Designing an antibody Fv against a Bacillota NTP pyrophosphohydrolase

A protein surface that mixes hydrocarbon with charge poses an awkward problem. Covering nonpolar side chains is generally favorable, but covering their charged neighbors strips away water that the binder must somehow replace. The site considered here, on an NTP pyrophosphohydrolase from Bacillota, was of this kind, with leucines, isoleucines and valines lying among glutamates and lysines across a helix, a loop and nearby strands.

Target sequence: MKSFGERNYDLNYWKRTGAYAVIQNDHRQFLCVEDIDGNLFLVGGGVEEKESPELALLRESIEETGHEIQIVEVIGKAERHWVSEKYPKDSQHNIGILYVCELLEKVAEPIEKETMRWVEFNYLEKHLFHEHHLYLIKQYLNIA

Starting Fv: VH: EVTLKESGPALVKPTQTLTLTCTFSGFSLATGVYVVGWIRQPPGKALEWLANIFFPDIKNYNPSLKNRLTISKDTSKNQVVLTMTNMDPVDTATYYCARKDTKDGDVWGQGTMVTVSS VL: DIQMTQSPSSLSASVGDRVTITCLASEDIYGLLAWYQQKPGKAPKLLIYATDNLDSGVPSRFSGSGSGTDYTLTISSLQPEDFATYYCQQDSIRSSTFGGGTKVEIK

In silico complex, binder last:
């Protein structure tokens, strides 16, 4: 598994596994969600207790976008160790599992305050919040 | 509490079509995010996955059996149905349905034994 | 089509023993692996999902580990109720494959 960053053993350790969707349209744009602070993420989020990664992703898609999705295949798994400004005493260990997905119909209004955006790869490369997600996308697309 | 119950014939003759029904209580197939699968187990042998259907209506089949299997759901009856054509004595097994969702995790039915014999 | 090779096919152990069961996938399954316990005449019971997450009510003596193609179920101190058959499953919405099972018997 590809790993980014290093654990800070002087801080509290906490681990989060998440499942995320790579969705492209006919214009080679990528579906993302942007939070209130302008941070850019893939559709997806943390896997909750008793939840499989695929089911977490299906749930998160409805919560964030109001859309159903079809999971096509798994892209890969990568990890990141980092310390956020919001939680400066926590050494965070994020594990991301990425899937190729297709966007299906909207079936509900989203309940998250995130905004859907379709972005070109160059914008995604510069702004995607999680570097381990970007790595997996680049590996999937066969680019450096 | 979520429960699943498999129903269908206990005895099937070779070449006949088997129809099995999984009926849900405490959970609605019309809502939620879920995967429902069928798994079989011949006496004394390993578990073998047959098919699944996941929300909203996406179906997948065991490749070695896919031309014999059809999975569907009936949300008005709260049922998932498996049809398996051209039954053979080697298909004698206990047949299970199972459901995964985002809250209650993994729930299995008790299984139903199907014997394929002349 | 993913093949799961589970080993050993059977083992004999005493109460209190540490038991290790392995599953090898024919290709990377990205941690999408579950472990089930089955007792005679009963439906399988989920123990572990997504490699290392214990299902609700599963005793802490059960643990899972692994990555890529290699996965392990460990029982740290075998109890009388743990004599059963164990299965790994490649746990994907698109397809699923069970390992051949490991029968854990009393010595």
């Amino acid at each position: 598994m590809k790993s980014f960053g290093e654990r800070n053993y002087d801080l509290n350790y906490w681990k989060r596994t998440g499942a995320y969707a790579v969705i492209q349209n006919d214009h080679r744009q990528f579906l993302c969600v942007e939070d209130i602070d302008g941070n850019l993420f893939l559709v997806g989020g943390g896997v909750e207790e008793k939840e499989s990664p695929e089911l977490a992703l299906l749930r998160e898609s409805i919560e964030e976008t109001g859309h159903e999705i079809q999971i096509v295949e798994v892209i890969g798994k990568a990890e990141r160790h980092w310390v956020s400004e919001k939680y400066p005493k926590d050494s965070q260990h994020n594990i991301g599992i990425l899937y190729v997905c297709e966007l299906l119909e909207k079936v509900a209004e989203p309940i998250e305050k995130e905004t859907m955006r379709w972005v070109e790869f160059n914008y995604l490369e510069k702004h995607l919040f999680h570097e381990h997600h970007l790595y997996l996308i680049k590996q999937y697309l066969n680019i450096a | 509490e979520v429960t699943l119950k498999e129903s269908g014939p206990a005895l099937v003759k070779p070449t006949q079509t088997l129809t099995l029904t999984c009926t849900f209580s405490g959970f609605s197939l019309a809502t939620g995010v879920y995967v429902v699968g069928w798994i079989r187990q011949p006496p004394g042998k390993a578990l073998e996955w047959l098919a699944n259907i996941f929300f909203p209506d996406i179906k997948n089949y065991n490749p070695s059996l896919k031309n014999r299997l059809t999975i569907s759901k009936d949300t008005s009856k709260n049922q998932v149905v498996l049809t398996m054509t051209n039954m053979d004595p080697v298909d004698t097994a206990t047949y299970y349905c199972a459901r995964k969702d985002t809250k209650d995790g993994d729930v299995w039915g008790q299984g139903t034994m199907v014997t394929v014999s002349s | 089509d993913i093949q799961m090779t589970q080993s050993p096919s059977s083992l004999s152990a005493s109460v209190g023993d540490r038991v290790t069961i392995t599953c090898l996938a024919s290709e990377d399954i990205y941690g999408l692996l579950a472990w089930y316990q089955q007792k005679p005449g009963k439906a399988p019971k989920l123990l572990i999902y997504a490699t290392d997450n214990l299902d609700s009510g599963v005793p802490s003596r059960f643990s899972g580990s692994g990555s890529g193609t290699d996965y392990t179920l460990t029982i740290s101190s075998l109890q009388p109720e743990d004599f059963a058959t164990y299965y790994c499953q490649q746990d994907s919405i698109r397809s699923s494959t069970f390992g051949g099972g490991t029968k854990v018997e009393i010595k």

Binder residues are marked VH or VL, and numbering runs sequentially along each chain rather than by an antibody scheme. None of these designs was made or assayed, so all structures and binding effects are predictions. Each mutant was built on, and compared with, the best design up to that point, called the reference.

1. VL Ile93Leu was predicted to diminish binding. In CDR-L3, the isoleucine had rested against target Glu54 and Ile71, whereas the leucine mutant could not be placed reliably on the target. Since the two side chains are isomers, the position of the branch probably mattered more than size. The starting design remained the reference.

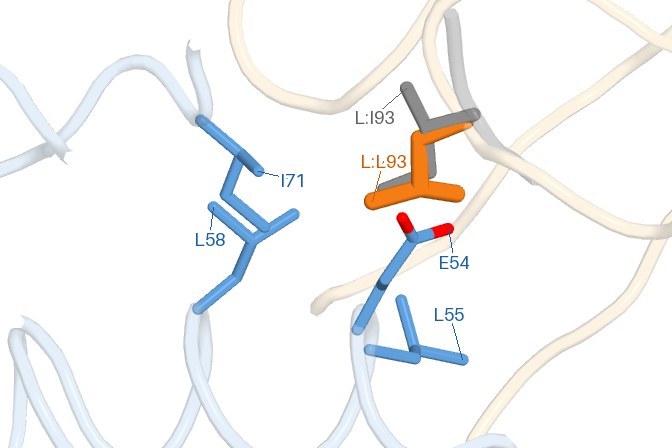
VL Ile93Leu near target Glu54, Leu55, Leu58 and Ile71, with the old side chain in gray, the new one in orange and target residues in blue. Here and below, any dashes link polar atoms that lie close in one sampled model; the text follows the consensus of the predictions, so the two can differ.

2. VL Gly31Ala was expected to give a much weaker binder. This CDR-L1 glycine had only grazed target Lys77, and with alanine the binding arrangement became uncertain. So slight a contact did not explain the loss, although the loop may have needed a backbone shape that glycine adopts more easily.

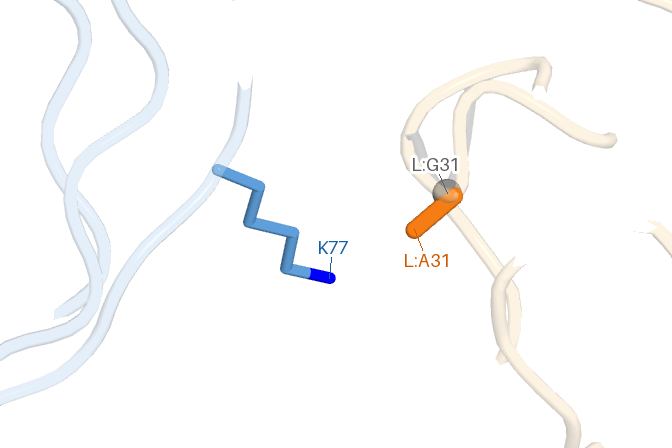
VL Gly31Ala, overlaid on the reference pose, beside target Lys77.

3. VH Asp101Val was predicted to diminish binding sharply. The aspartate, in CDR-H3, had made only marginal contact with target Lys50 and Leu55, and no dependable complex emerged with valine. Its negative charge may have complemented the lysine from a distance, or its carboxylate may have helped shape the binder's loop.

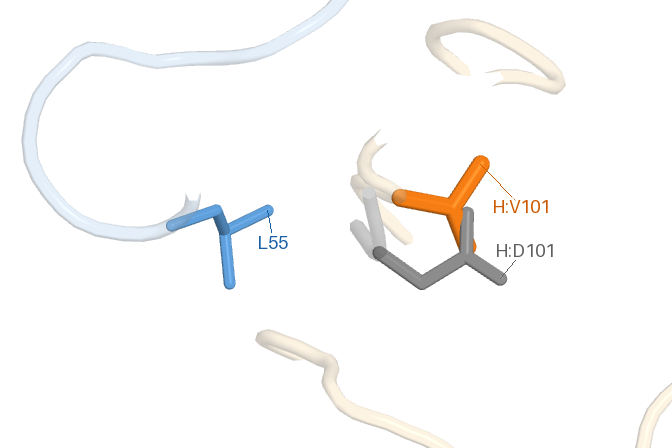
VH Asp101Val beside target Leu55.

4. VH Val33Ile was predicted to boost binding, and the mutant became the reference. Valine at this CDR-H1 position had leaned on target Leu58. Isoleucine kept that contact and also reached Arg59 and Ile62 on the same target helix. The extra carbon plausibly covered more nonpolar surface, which can include the hydrocarbon stem of an arginine, while preserving the branch next to the backbone.

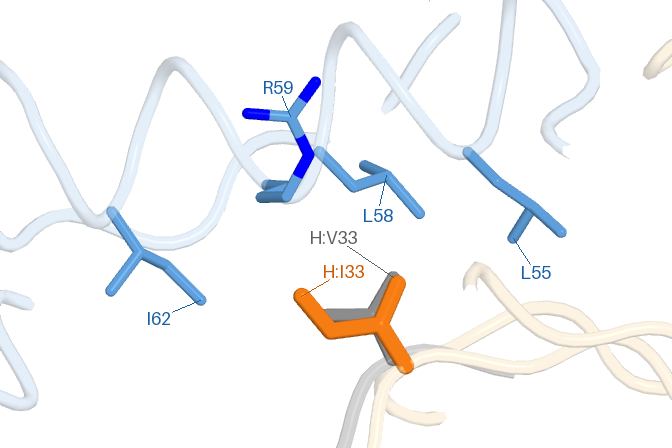
VH Val33Ile with target Leu55, Leu58, Arg59 and Ile62.

5. With VH Asp101Ile, a far weaker binder was expected. The aspartate's glancing contacts with target Lys50 and Leu55 again gave way to an unreliable model. Valine and isoleucine had now fared alike, suggesting that branched hydrocarbon could not replace this small, charged residue in CDR-H3.

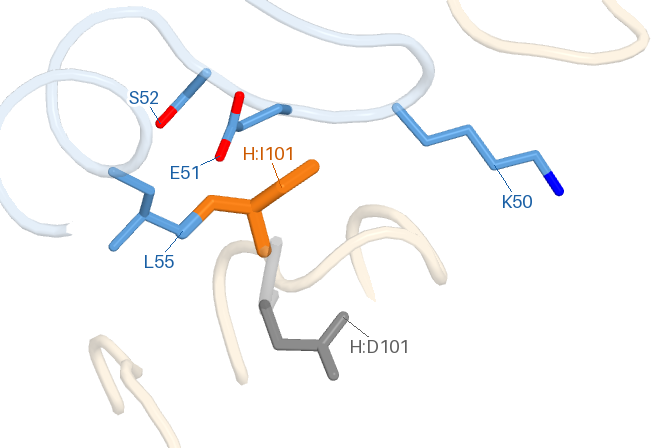
VH Asp101Ile with target Lys50, Glu51, Ser52 and Leu55.

6. VH Tyr34Met greatly diminished predicted binding. The CDR-H1 tyrosine had scarcely met target Leu55, yet the methionine mutant had no well-defined placement. Direct contact offered little explanation. The rigid ring may have supported the surrounding loops in a way that a flexible chain could not.

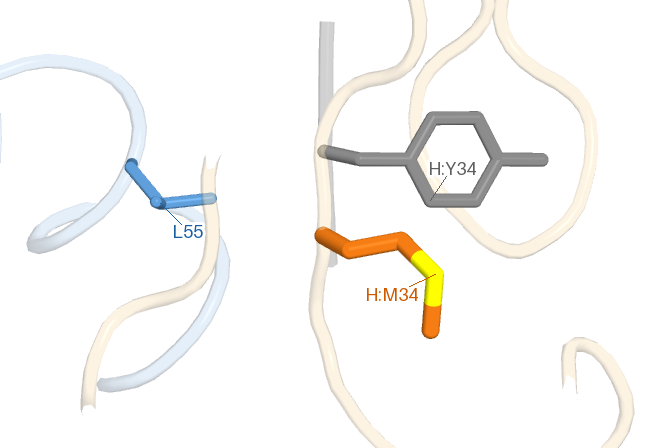
VH Tyr34Met beside target Leu55.

7. VH Ile33Glu and VH Phe55Val together were expected to make a much weaker binder. The isoleucine had covered target Leu58, Arg59 and Ile62, while the CDR-H2 phenylalanine had lain against target Leu58, Ile62 and Glu68. The mutant's contacts could not be assigned with confidence. Putting a carboxylate on a largely nonpolar patch and shrinking an aromatic side chain could each be costly, but their effects were not separated.

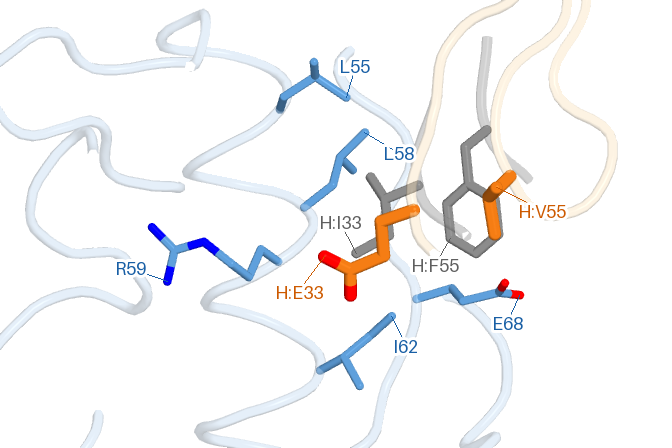
VH Ile33Glu and VH Phe55Val with target Leu55, Leu58, Arg59, Ile62 and Glu68.

8. VL Leu32Val was predicted to diminish binding severely. Leucine in CDR-L1 had sat against target Pro53 at the start of the helix, and valine left the complex poorly defined. Being shorter, valine probably could not reach the proline ring without the loop moving.

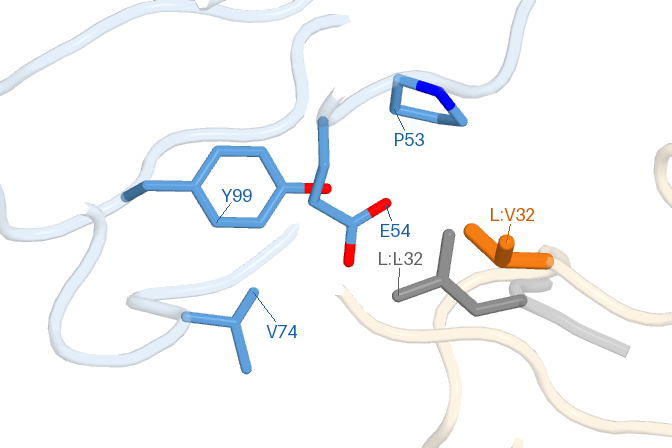
VL Leu32Val with target Pro53, Glu54, Val74 and Tyr99.

9. The mutant combining VH Phe54Leu and VL Tyr30Glu was expected to be a far weaker binder. The CDR-H2 phenylalanine had contacted target Glu54 and Leu58, and the CDR-L1 tyrosine had lain across target Val74, Gly76 and Lys77. No trustworthy arrangement was found after the changes. Rings were removed from separate parts of the interface, so this mutant alone could not show which loss mattered.

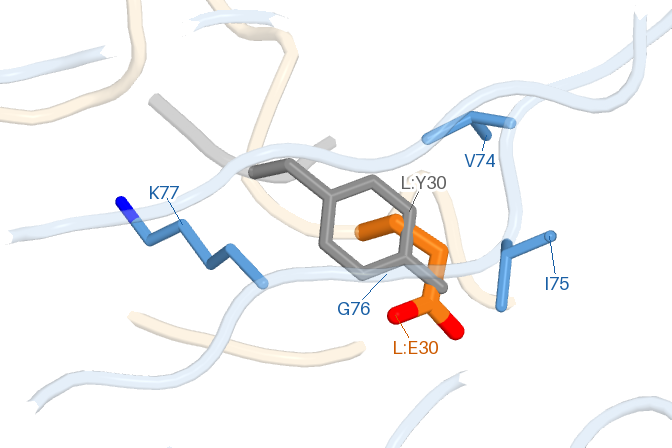
VL Tyr30Glu with target Val74, Ile75, Gly76 and Lys77.

10. VL Tyr30Ser was predicted to diminish binding greatly. Without the ring over target Val74, Gly76 and Lys77, the Fv could not be positioned with any certainty. A glycine in a strand leaves room for a flat ring to approach the backbone, and neither serine nor glutamate offers such a face. Loss of this fit may therefore have contributed to the previous result as well.

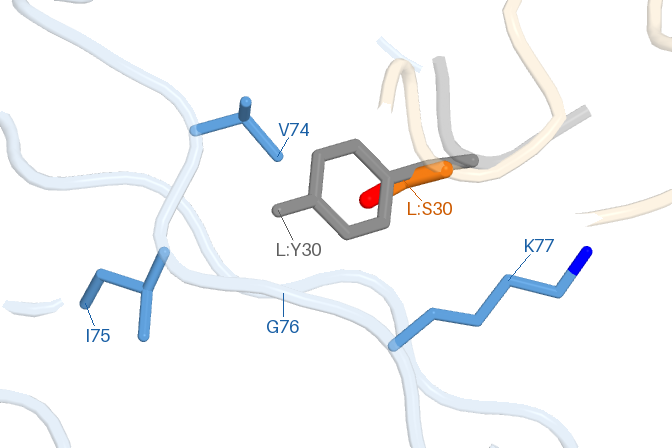
VL Tyr30Ser with target Val74, Ile75, Gly76 and Lys77.

11. VH Pro56Asn was predicted to boost binding greatly, and it joined VH Val33Ile in the reference. Proline in CDR-H2 had simply rested against target Glu68. Asparagine retained that contact and added a hydrogen bond to the same residue. Proline has no NH to donate, whereas asparagine has donors in both backbone and side chain, so the gain probably came from giving the glutamate a polar partner.

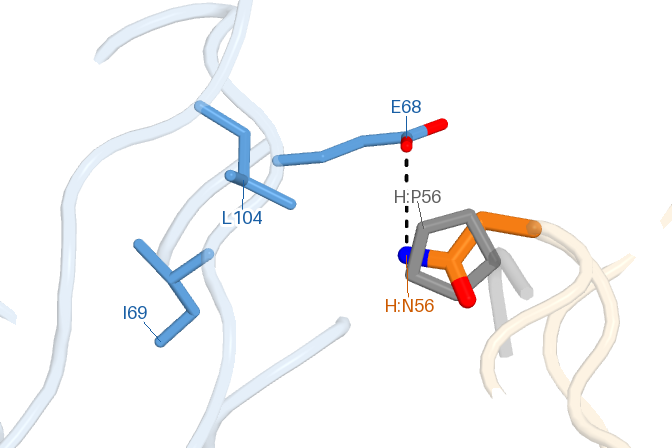
VH Pro56Asn with target Glu68, Ile69 and Leu104.

12. VL Arg94Leu left predicted binding essentially unchanged, and the reference stayed as it was. The CDR-L3 arginine had lain against target Val72 and hydrogen-bonded to its backbone. Leucine only brushed target Ile71, Val72 and Glu73, and elsewhere VH Phe54 lost contact with target Leu55. The arginine's bond was apparently worth little overall, perhaps because water could replace it.

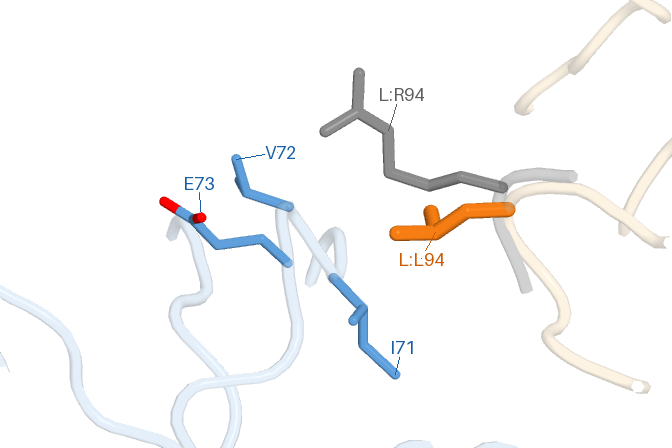
VL Arg94Leu with target Ile71, Val72 and Glu73.

13. Pairing VH Val35Met with VL Ser92Tyr was expected to yield a weaker binder. In CDR-H1, valine's close fit against target Leu55 dwindled to a faint contact with methionine. In CDR-L3, serine had hardly touched target Glu54, while tyrosine settled against target Val74. VL Asp91 also came close to target Glu54. Looser contact with the helix and repulsion between the carboxylates may have outweighed the new ring contact, though neither change was examined alone.

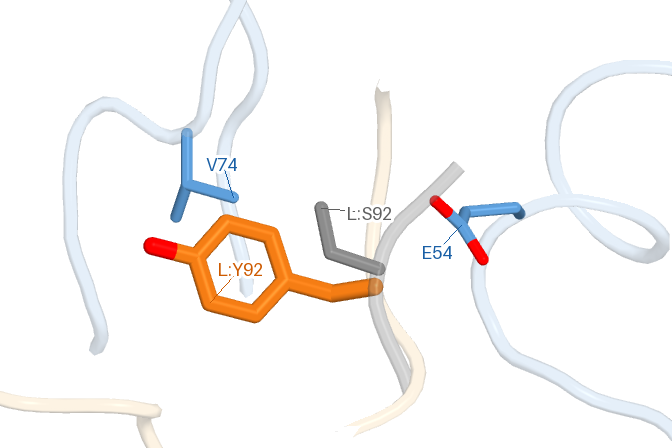
VL Ser92Tyr with target Glu54 and Val74.

14. VH Phe54Leu with VL Arg94Leu was predicted to boost binding, and both changes entered the reference. The phenylalanine had pressed on target Leu55 and Leu58, while its replacement only skimmed Leu58. VL Leu94 gave up the arginine's bond to target Val72 but fitted against target Ile71 and Glu73. Meanwhile VL Ser92 gained a hydrogen bond to target Glu54, and VL Ile93 lost contact with target Ile71. Because VL Arg94Leu alone had been neutral, the gain appeared to require VH Phe54Leu, either by itself or in combination. The smaller residue may have let CDR-L3 settle differently.

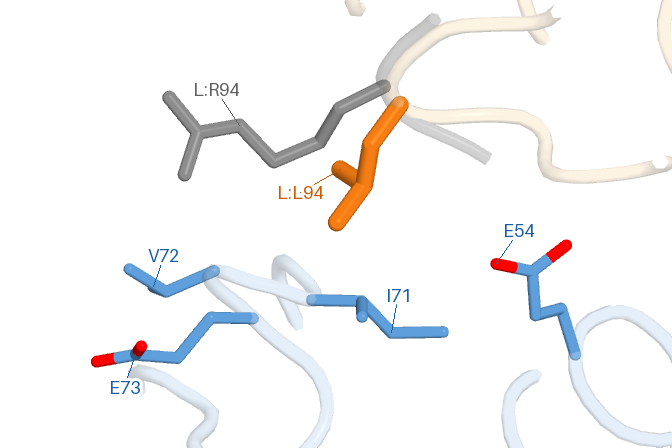
VL Arg94Leu with target Glu54, Ile71, Val72 and Glu73.

15. VL Tyr30Phe made no appreciable difference to predicted binding, so tyrosine was retained. Phenylalanine covered target Val74, Gly76 and Lys77 just as tyrosine had. Taken with the serine mutant, this suggested that the ring did the work and the hydroxyl was dispensable.

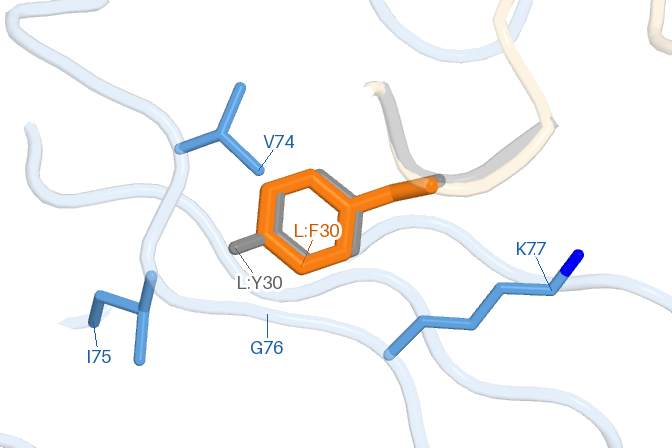
VL Tyr30Phe with target Val74, Ile75, Gly76 and Lys77.

16. VH Asn56Pro together with VH Ile58Val was expected to give a much weaker binder. Proline still touched target Glu68 but formed no hydrogen bond, while valine, also in CDR-H2, kept the isoleucine's contact with target Gln70. Elsewhere, VH Phe55 lost contact with target Leu58, and VL Leu94 gained contact with target Val72. The missing hydrogen bond was a likely cause, although the paired changes left that open.

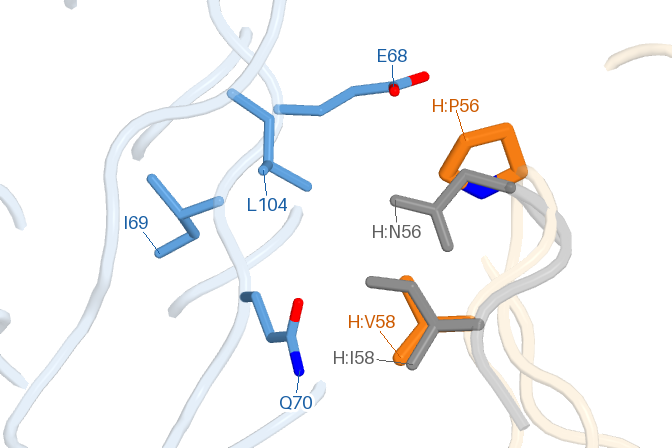
VH Asn56Pro and VH Ile58Val with target Glu68, Ile69, Gln70 and Leu104.

17. VH Asn56Pro alone was predicted to diminish binding sharply. Contact with target Glu68 again persisted without the hydrogen bond, and VH Phe55 again parted from target Leu58. Proline was thus sufficient for a large loss, probably by removing the bond and disturbing its neighbor. The separate effect of VH Ile58Val remained unknown.

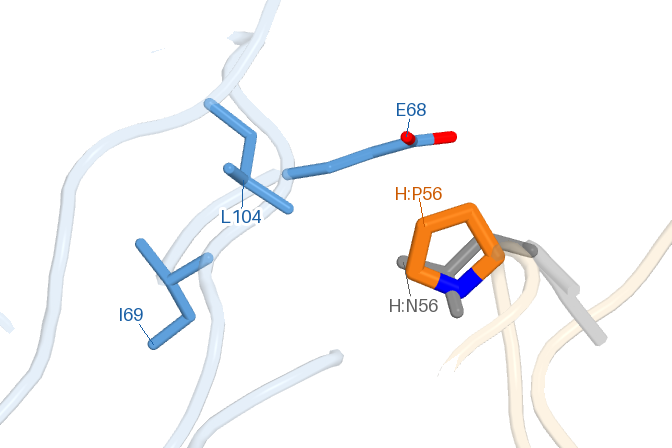
VH Asn56Pro with target Glu68, Ile69 and Leu104.

The best design overall was mutant 14, which carried VH Val33Ile, VH Phe54Leu, VH Pro56Asn and VL Arg94Leu. It was expected to be a far stronger binder than the starting Fv, and its interface was modelled with confidence.

Final Fv: VH: EVTLKESGPALVKPTQTLTLTCTFSGFSLATGIYVVGWIRQPPGKALEWLANILFNDIKNYNPSLKNRLTISKDTSKNQVVLTMTNMDPVDTATYYCARKDTKDGDVWGQGTMVTVSS VL: DIQMTQSPSSLSASVGDRVTITCLASEDIYGLLAWYQQKPGKAPKLLIYATDNLDSGVPSRFSGSGSGTDYTLTISSLQPEDFATYYCQQDSILSSTFGGGTKVEIK

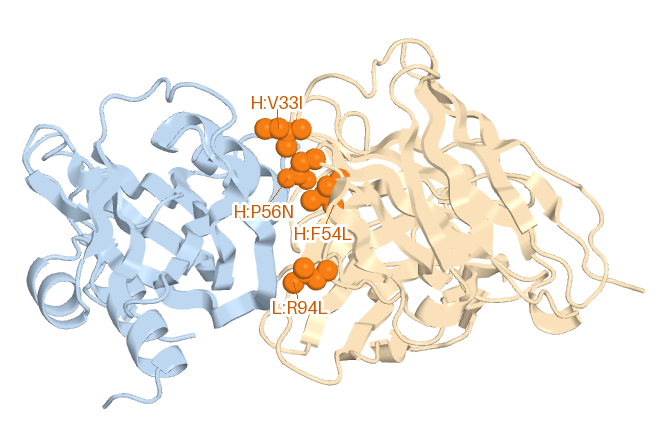
The whole final complex, with the target in pale blue, the binder in pale orange and side chains that differ from the start as orange spheres.

The predictions favored well-fitted nonpolar side chains along the target helix. VH Ile33 and VH Phe55 covered the patch formed by target Leu58, Arg59 and Ile62, VH Val35 met target Leu55, and VL Leu32 met target Pro53. Exact shape appeared to matter, since isoleucine was preferred to valine at VH 33, leucine to valine at VL 32, and isoleucine to leucine at VL 93. The target strand around Gly76 was best served by an aromatic ring at VL 30, either tyrosine or phenylalanine. Leucines at VH 54 and VL 94 were favored as a pair.

Around these contacts, the predictions favored neutral hydrogen-bonding partners for the target's charged residues, most clearly VH Asn56 for target Glu68. The final model also bonded VL Ser92 and the backbone of VL Ile93 to target Glu54, and VL Tyr49 and VL Ser56 to target Lys50, though the value of those bonds was not isolated.

The changes to avoid, on this evidence, were proline at VH 56, loss of the ring at VL 30, and possibly any that put an acid on the nonpolar patch or beside target Glu54. The predictions also favored keeping VL Gly31, VH Tyr34 and VH Asp101, which hardly touched the target but tolerated none of the replacements tried.